# Design review: a minibinder for a bacterial universal stress protein

Target, a bacterial universal stress protein: MIEINKILIPTDFSETAQAATQYAVELAKKFDAKLHLLHVIEDPVVYMPMFESYALPPKEDFENFAETRLENWILDEDKEGLTIETEWVHGNPFVDILKCAKREDADLIVVGTHGRSFTAHLLLGSVAEKVVRKAKCPVLTVRPQGHQFIHPGMADDE

Starting binder: NRFRKEMRRIFRQFRELFDFMPKMFGRARRNNASPRSILAAIFFFLRELRPILPDLFHLLREERQ

Here is the predicted structure of the unmutated complex.
Amino acid sequence: MIEINKILIPTDFSETAQAATQYAVELAKKFDAKLHLLHVIEDPVVYMPMFESYALPPKEDFENFAETRLENWILDEDKEGLTIETEWVHGNPFVDILKCAKREDADLIVVGTHGRSFTAHLLLGSVAEKVVRKAKCPVLTVRPQGHQFIHPGMADDE
Amino acid sequence: NRFRKEMRRIFRQFRELFDFMPKMFGRARRNNASPRSILAAIFFFLRELRPILPDLFHLLREERQ
């Protein structure tokens, strides 16, 4: 019998991450597993390389922003009956997702196929691809509902 | 109820972003309102707003159908 006691669910607060989070919540309820909700704060130079540190808020402001968004990411009614841990770290998304999975002894990682910085031509974003290739536990990849719609069949099955 | 849940998520994201932006723009003003500091705040705002707007448009399109 497969036992799932801890599910790692990384989020970059995107639509794809929201879809992945819905799956992680439902799986955590079915397996009575803990959810570990992780956000990796990228150095702004990664996505805004033309700006120097003096132009940006201090790291503490980004940490507080991440903490607030993590706290509110899952609606209160969806938290009912779950044990949810939240964590933010500074670093690199795929590296720190893998480090967290090892440190927390995650039984399953649930990730969105794409993040905020993706190209529509790829089936799998670079973070998700590396997590799938390098993780030591099963990885569930969740496709975005896209710009088309939330899939009605999955919503009705809940 | 799914529509209402998604609306609450979207408005929380808007509220969280708008509560944070004064920190970005306040920093820009303290840095002598340099073009780079203002531009950094604008780029950050647009980057954080970008995933919220498509969610809203998808939800509104579903409501019409």

All structures and binding effects here are computed predictions that only experiments could confirm.

## Round 1: binder positions 9 and 36

Arg9 to Pro and Arg36 to Lys were disfavored by the calculation, which could not place the variant reliably. Arg9, in the first helix, had formed a salt bridge with target Asp78, while Arg36, in the second, had hydrogen-bonded to the target's Met50 backbone. Proline removes the charge and disrupts helices, making it the likelier cause.

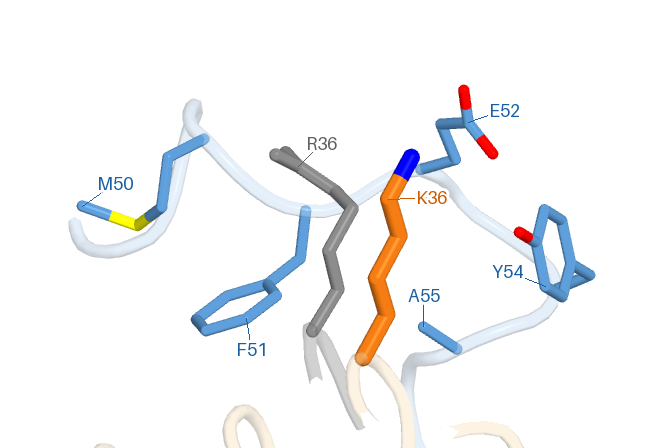
Arg36 to Lys near target Met50 and Phe51, with the old side chain gray, the new one orange and target residues blue. Only one of the repeated predictions is pictured each time, with dashes for its possible hydrogen bonds; a bond that most other predictions lack is treated as absent in the text.

## Round 2: binder positions 9 and 48

With Arg9 to Lys and Glu48 to Lys, the modelled interface deteriorated sharply, leaving no dependable pose. Position 9 kept its charge, but Glu48 had paired with target Arg69 and Arg116. A lysine there would probably turn attraction into repulsion.

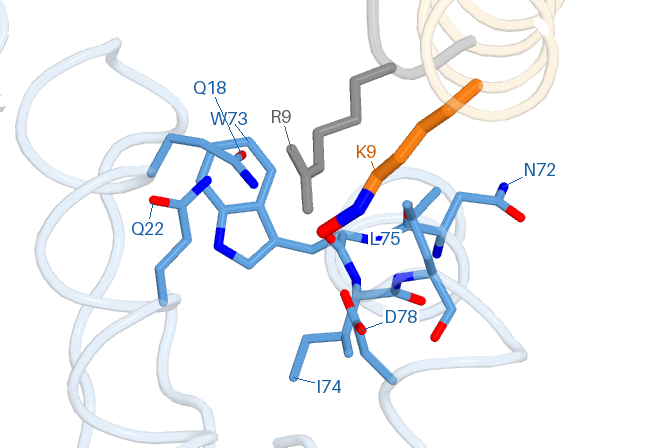
Arg9 to Lys near target Gln18, Leu75 and Asp78.

## Round 3: binder positions 20, 37, 39 and 61

Phe20 to Met, Ser37 to Val, Leu39 to Tyr and Arg61 to Ser were strongly disfavored, and the placement became uncertain. Phe20 had rested against target Asp61 and Phe65, Ser37 against Ala55, and Leu39 against Phe51; binder Arg61 had no steady partner. Reshaping several packing surfaces together may have spoiled the fit.

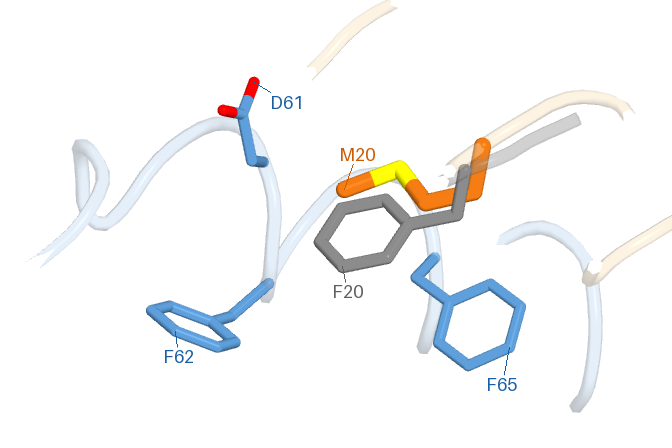
Phe20 to Met near target Asp61, Phe62 and Phe65.

## Round 4: binder positions 17 and 43

The modelled interface deteriorated with Leu17 to Met and Phe43 to Val, and no reliable pose emerged. Leu17 had only grazed target Phe65, whereas Phe43 had covered target Met48, Met50 and Phe51. Valine was probably too small for that hydrophobic patch.

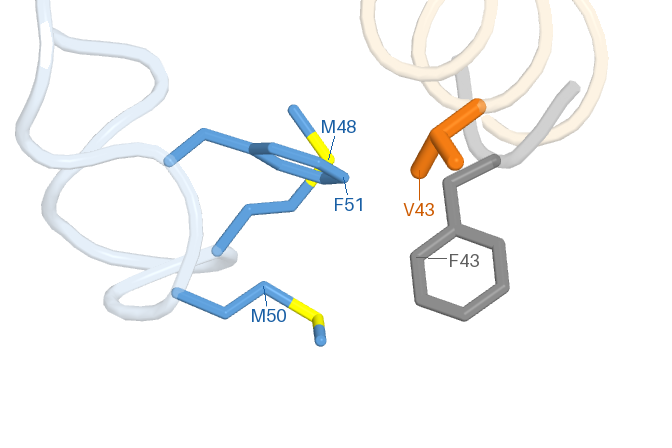
Phe43 to Val near target Met48, Met50 and Phe51.

## Round 5: binder positions 55 and 58

Asp55 to Glu and His58 to Ser left the modelled interface about level, so the starting design remained the incumbent. Glu55 still touched target Glu15, without the close approach of like charges seen with aspartate. Ser58 lost histidine's hydrogen bond to the target's Gly146 backbone and only brushed His147.

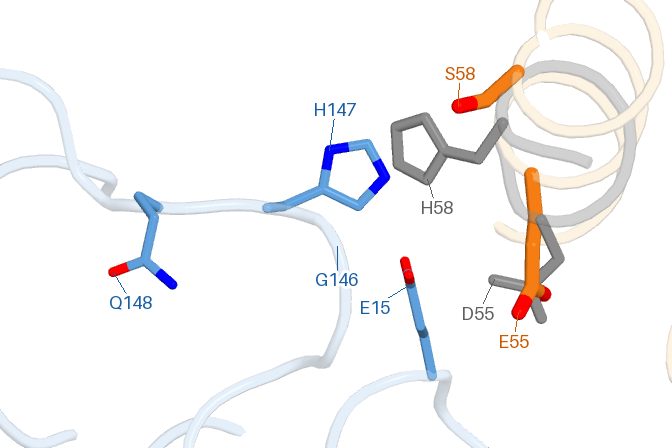
Asp55 to Glu and His58 to Ser near target Glu15, Gly146 and His147.

## Round 6: binder positions 44 and 55

With Phe44 to Tyr and Asp55 to Glu, the modelled interface improved, and this variant became the incumbent. The ring at 44 stayed against target Met48 and Phe62 but exchanged Phe65 for Phe51. Glu55 again avoided the close charge pairing with target Glu15. Elsewhere, binder Glu16, Arg27 and Pro51 gained packing, while Glu6 lost its hydrogen bond to target Gln22. Neither edit could be credited alone.

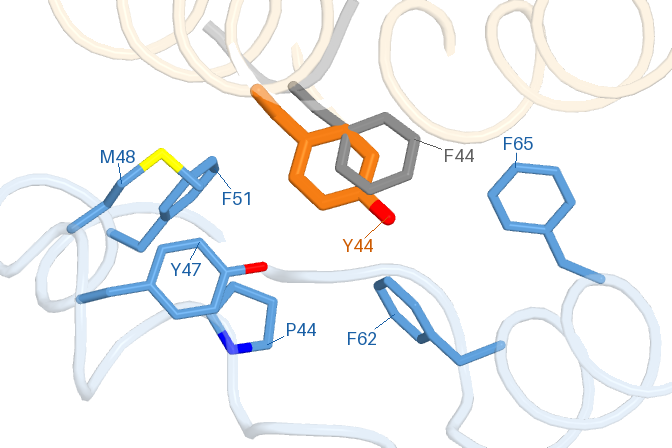
Phe44 to Tyr among target Met48, Phe51, Phe62 and Phe65.

## Round 7: binder positions 36 and 40

The calculation strongly disfavored Arg36 to Gln with Ala40 to Ile and found no trustworthy placement. Arg36 had bonded to the target's Met50 backbone, and Ala40 had sat against target Met50 and Phe51. Glutamine may have been too short, or the branched isoleucine too bulky.

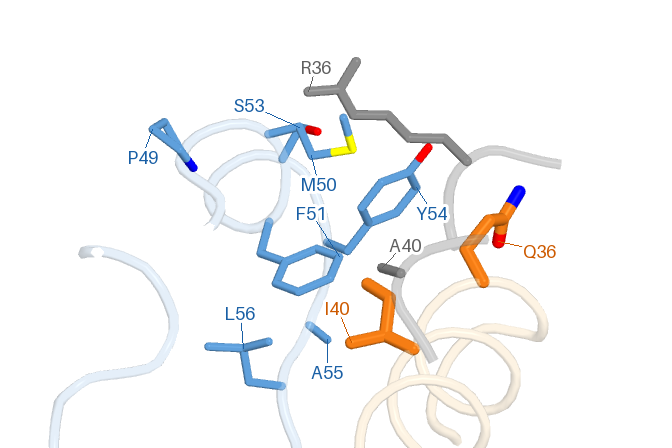
Arg36 to Gln and Ala40 to Ile near target Met50 and Phe51.

## Round 8: binder positions 15, 44, 48 and 55

Arg15 to His, Tyr44 to Phe, Glu48 to Arg and Glu55 to Pro made the modelled interface deteriorate severely, with no settled pose. Arg15 had lacked a steady contact, and Phe44 merely restored the original ring. Likelier causes were a positive charge facing target Arg69 and Arg116, and a helix-breaking proline beside target Glu15.

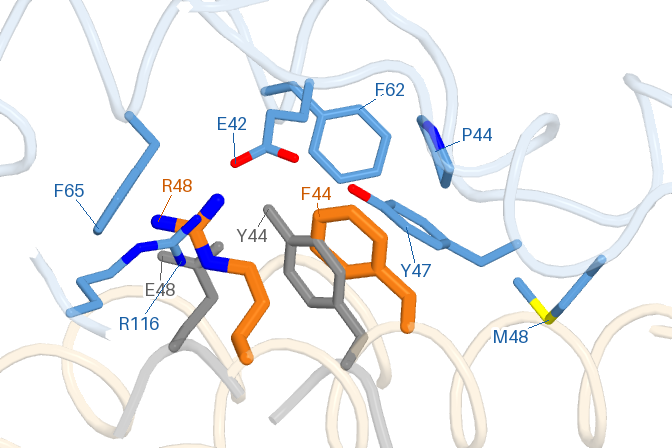
Tyr44 to Phe and Glu48 to Arg near target Met48, Phe62, Phe65 and Arg116.

## Round 9: binder positions 20 and 37

Phe20 to Leu and Ser37 to Ile were heavily disfavored, and the binder could not be positioned with confidence. Phe20 had spanned target Asp61, Phe62 and Phe65, while Ser37 had skimmed Tyr54. As in round 3, losing the aromatic ring and adding hydrophobic bulk at 37 were inseparable explanations.

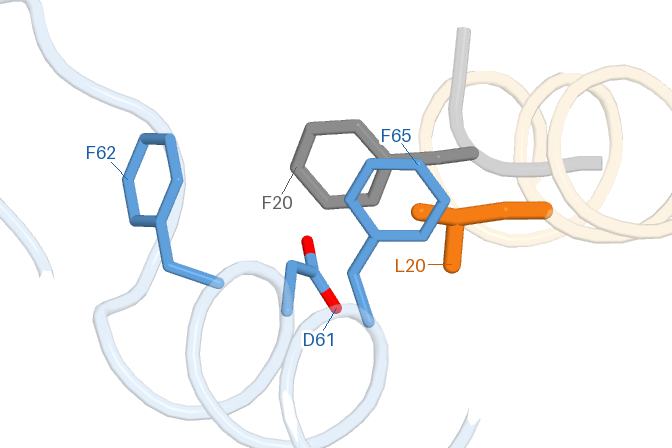
Phe20 to Leu near target Asp61, Phe62 and Phe65.

## Round 10: binder positions 13, 16, 23 and 40

A large deterioration of the modelled interface followed Gln13 to Leu, Glu16 to Gln, Lys23 to Tyr and Ala40 to Ile. The pose was unresolved. Gln13 had hydrogen-bonded to the target's Phe13 backbone, Glu16 to target Asn72, and Lys23 had paired with target Asp61. Weakened polar pairing, or crowding of target Phe51 by isoleucine, could explain the loss.

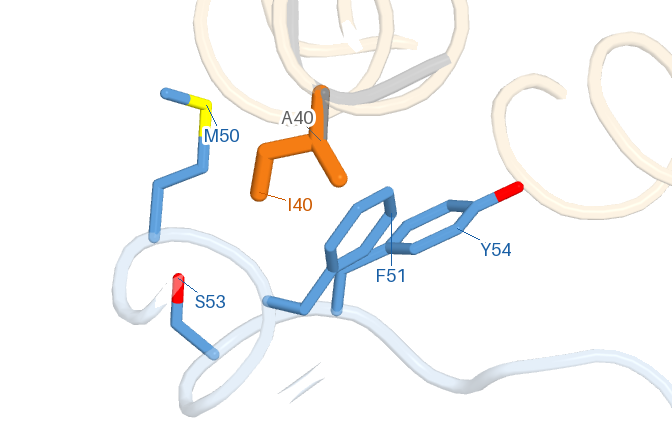
Ala40 to Ile near target Met50 and Phe51, with the variant laid onto the earlier design's pose.

## Round 11: binder positions 37 and 51

Ser37 to Thr and Pro51 to Met were favored by the calculation and gave a new incumbent. Thr37 settled against target Ala55, and Met51 kept contact with target Arg116 while leaving Ser14. Removing proline may have steadied the second helix. Salt bridges from the first helix to target Glu77 and Asp78 also rearranged, and binder Gln13 lost its hydrogen bond, so the gain had no single evident source.

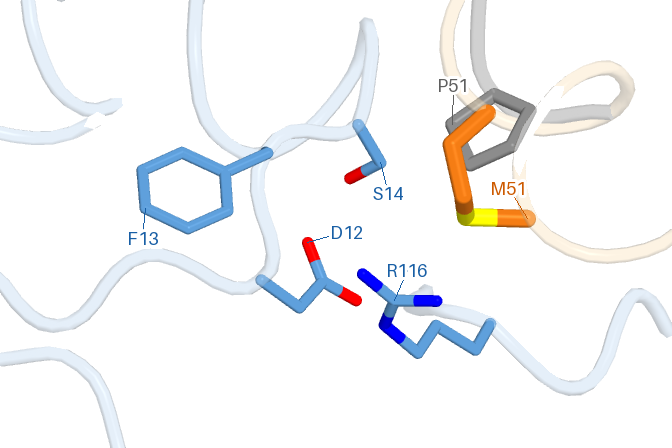
Pro51 to Met near target Ser14 and Arg116.

## Round 12: binder positions 24 and 48

Under Met24 to Ile and Glu48 to His, the modelled interface deteriorated greatly. Methionine had reached target Phe51, Leu56, Pro57 and Phe62; the shorter isoleucine retained only Pro57. His48 offered target Arg69 a hydrogen bond in place of a salt bridge, and binder Tyr44 lost contact with target Met48. Both packing and charge complementarity appeared to suffer.

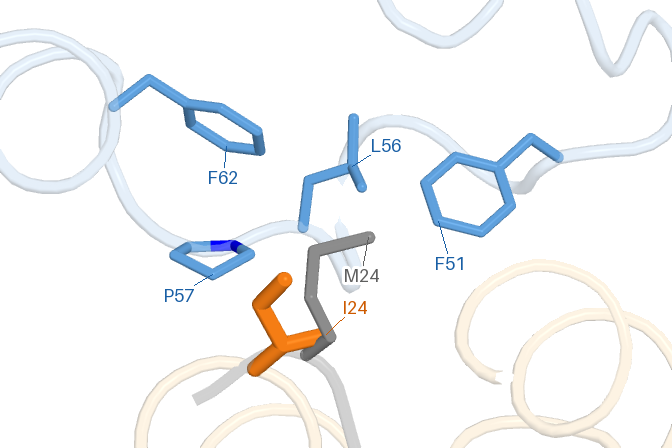
Met24 to Ile near target Phe51, Leu56, Pro57 and Phe62.

## Round 13: binder positions 6, 13, 16 and 44

Glu6 to Asp, Gln13 to Ser, Glu16 to Asp and Tyr44 to Phe improved the modelled interface, and all were carried forward in the new incumbent. The pose shifted. Ser13, replacing a scarcely engaged glutamine, hydrogen-bonded to target Arg69. Asp16 added a salt bridge to that arginine while keeping the bond to target Asn72.

Phe44 lay against target Phe62 and Phe65, where tyrosine had met Tyr47 and Met48, and Asp6 left target Leu75 to graze Gln22. Shorter polar side chains plausibly suited Arg69, although no edit was isolated.

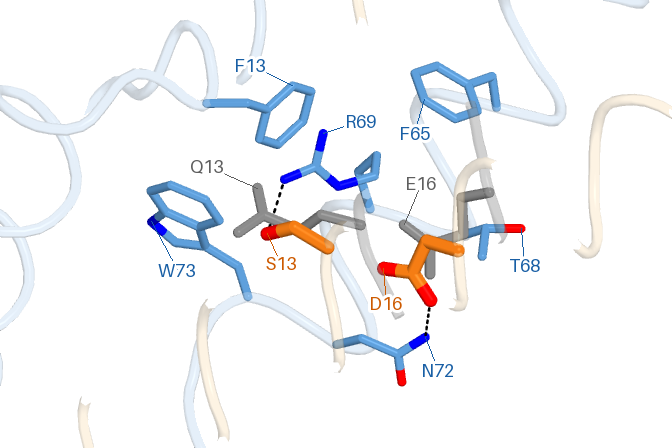
Gln13 to Ser and Glu16 to Asp near target Thr68, Arg69 and Asn72.

## Round 14: binder positions 17, 36, 37 and 55

Leu17 to Lys, Arg36 to Asn, Thr37 to Leu and Glu55 to Trp were strongly disfavored, yielding no credible pose. Leu17 had touched target Phe65, and Arg36 had paired with target Glu52. Arg36, Thr37 and Glu55 had also hydrogen-bonded to the target backbone at Met50, Ala55 and Glu15, respectively. The edits probably disrupted these bonds and put a charge against a hydrophobic ring.

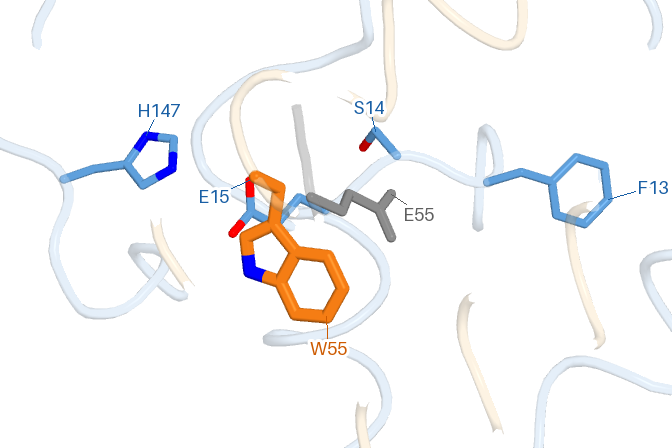
Glu55 to Trp near target Glu15 and His147, with the variant laid onto the earlier design's pose.

## Round 15: binder positions 24 and 63

The calculation disfavored Met24 to Ile with Glu63 to Ala. Ile24 kept contact with target Asp61 but lost Pro57, and position 63 had no steady partner before or after. Together with round 12, this suggested that methionine's flexible reach mattered.

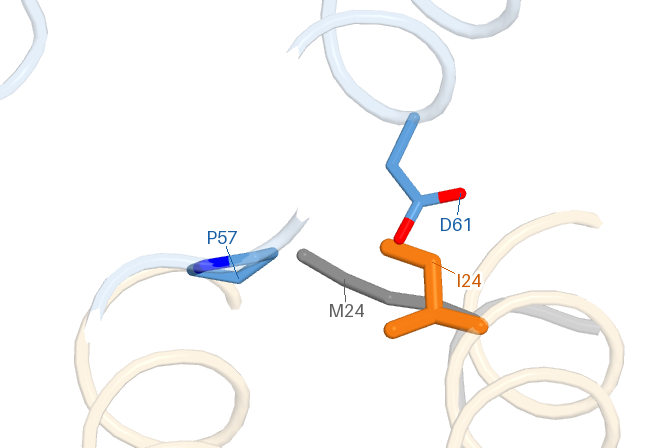
Met24 to Ile near target Pro57 and Asp61.

## Round 16: binder positions 28 and 58

Ala28 to Leu and His58 to Ser made little difference to the modelled interface, and the incumbent stayed. Leu28 gained contact with target Pro57, while Ser58 gave up histidine's hydrogen bond to target Glu15 and its contact with His147. Binder Glu55 also came close to the like-charged Glu15. These effects may have cancelled, or each been small.

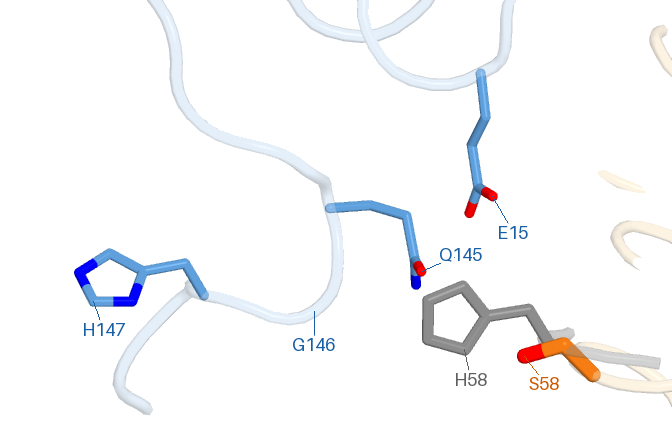
His58 to Ser near target Glu15 and His147.

## Round 17: binder positions 5, 27, 44 and 51

With Lys5 to Gln, Arg27 to Gln, Phe44 to Thr and Met51 to Ile, the modelled interface deteriorated steeply and the placement became unreliable. Neutral glutamines could not preserve the salt bridges to target Asp78 and Asp61. Threonine probably covered target Phe62 and Phe65 poorly, and isoleucine may have fitted less well against target Arg116.

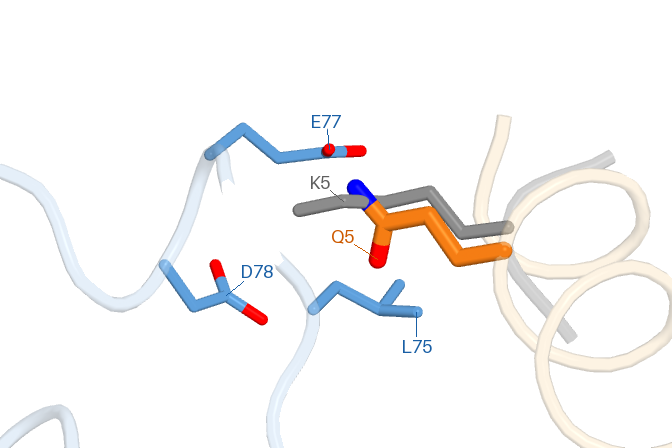
Lys5 to Gln near target Leu75, Glu77 and Asp78.

## Round 18: binder positions 50 and 58

Arg50 to Ser and His58 to Ser were neither favored nor disfavored, leaving the incumbent in place. Position 50 had no lasting contact either way. Ser58 again let go of target Glu15 and His147, and binder Thr37 lost its packing against target Ala55. Histidine's contacts therefore seemed dispensable.

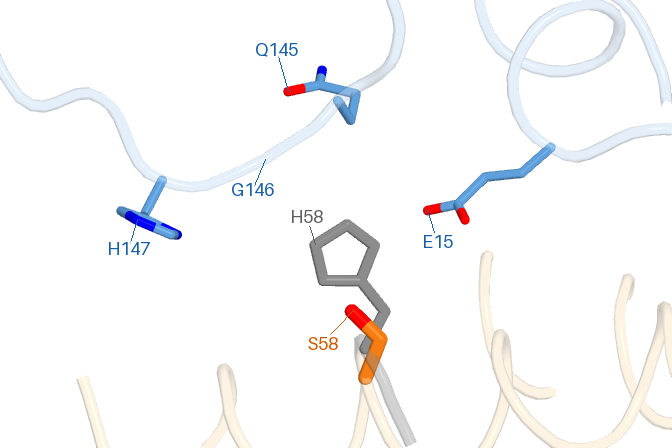
His58 to Ser beside target Glu15, Gly146 and His147.

## Round 19: binder positions 13 and 40

Ser13 to Tyr and Ala40 to Trp were strongly disfavored by the calculation, which reached no convincing pose. Ser13 had bonded to target Arg69, and Ala40 had nestled against target Phe51. Large rings at these close contacts probably held the surfaces apart.

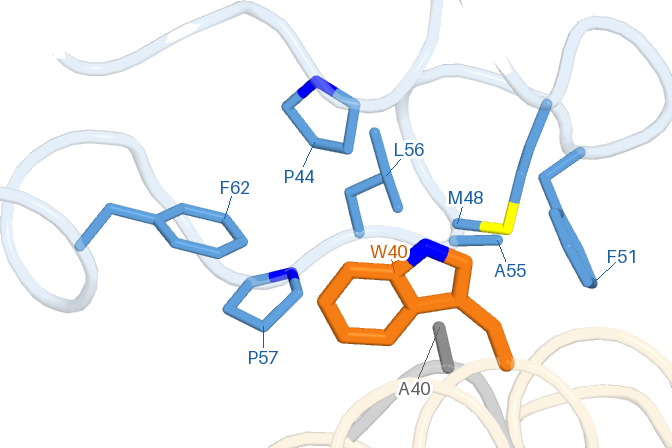
Ala40 to Trp near target Met48, Phe51 and Leu56.

## The resulting design

The round 13 variant was the best overall: NRFRKDMRRIFRSFRDLFDFMPKMFGRARRNNASPRTILAAIFFFLRELRMILPELFHLLREERQ

It carried Asp6, Ser13, Asp16, Thr37, Met51 and Glu55, with Phe44 restored. Its interface was confidently predicted and far more favorable in the calculation than the starting one.

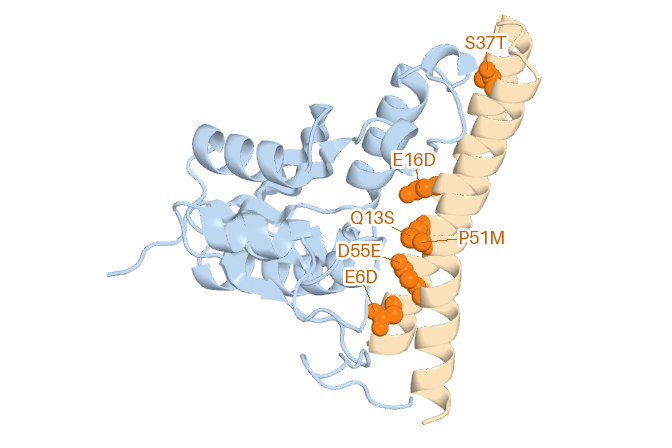
The final complex, with the target pale blue, the binder pale orange and side chains differing from the start as orange spheres.

## What the predictions favor

The predictions favored a hydrophobic center: binder Phe20 and Phe44 against target Phe65, Phe43 over target Met48, Met50 and Phe51, and a flexible Met24 reaching target Pro57. Small residues suited the close approaches, with Ala40 against target Phe51 and Thr37 against target Ala55.

Around that center, they favored complementary charges. Binder Ser13, Asp16 and Glu48 engaged target Arg69, with Glu48 also meeting Arg116. Binder Lys5, Arg8, Arg9 and Arg12 faced the target's acidic Asp76 to Asp78 stretch, while binder Arg27 and Arg36 paired with target Asp61 and Glu52. Position 58 tolerated serine.

The predictions argued against losing the acid at binder position 48, adding bulk at 40, replacing the rings at 20, 43 or 44 with nonaromatic side chains, shortening Met24, or introducing proline into the helices. Because every round combined edits, these preferences remain inferences.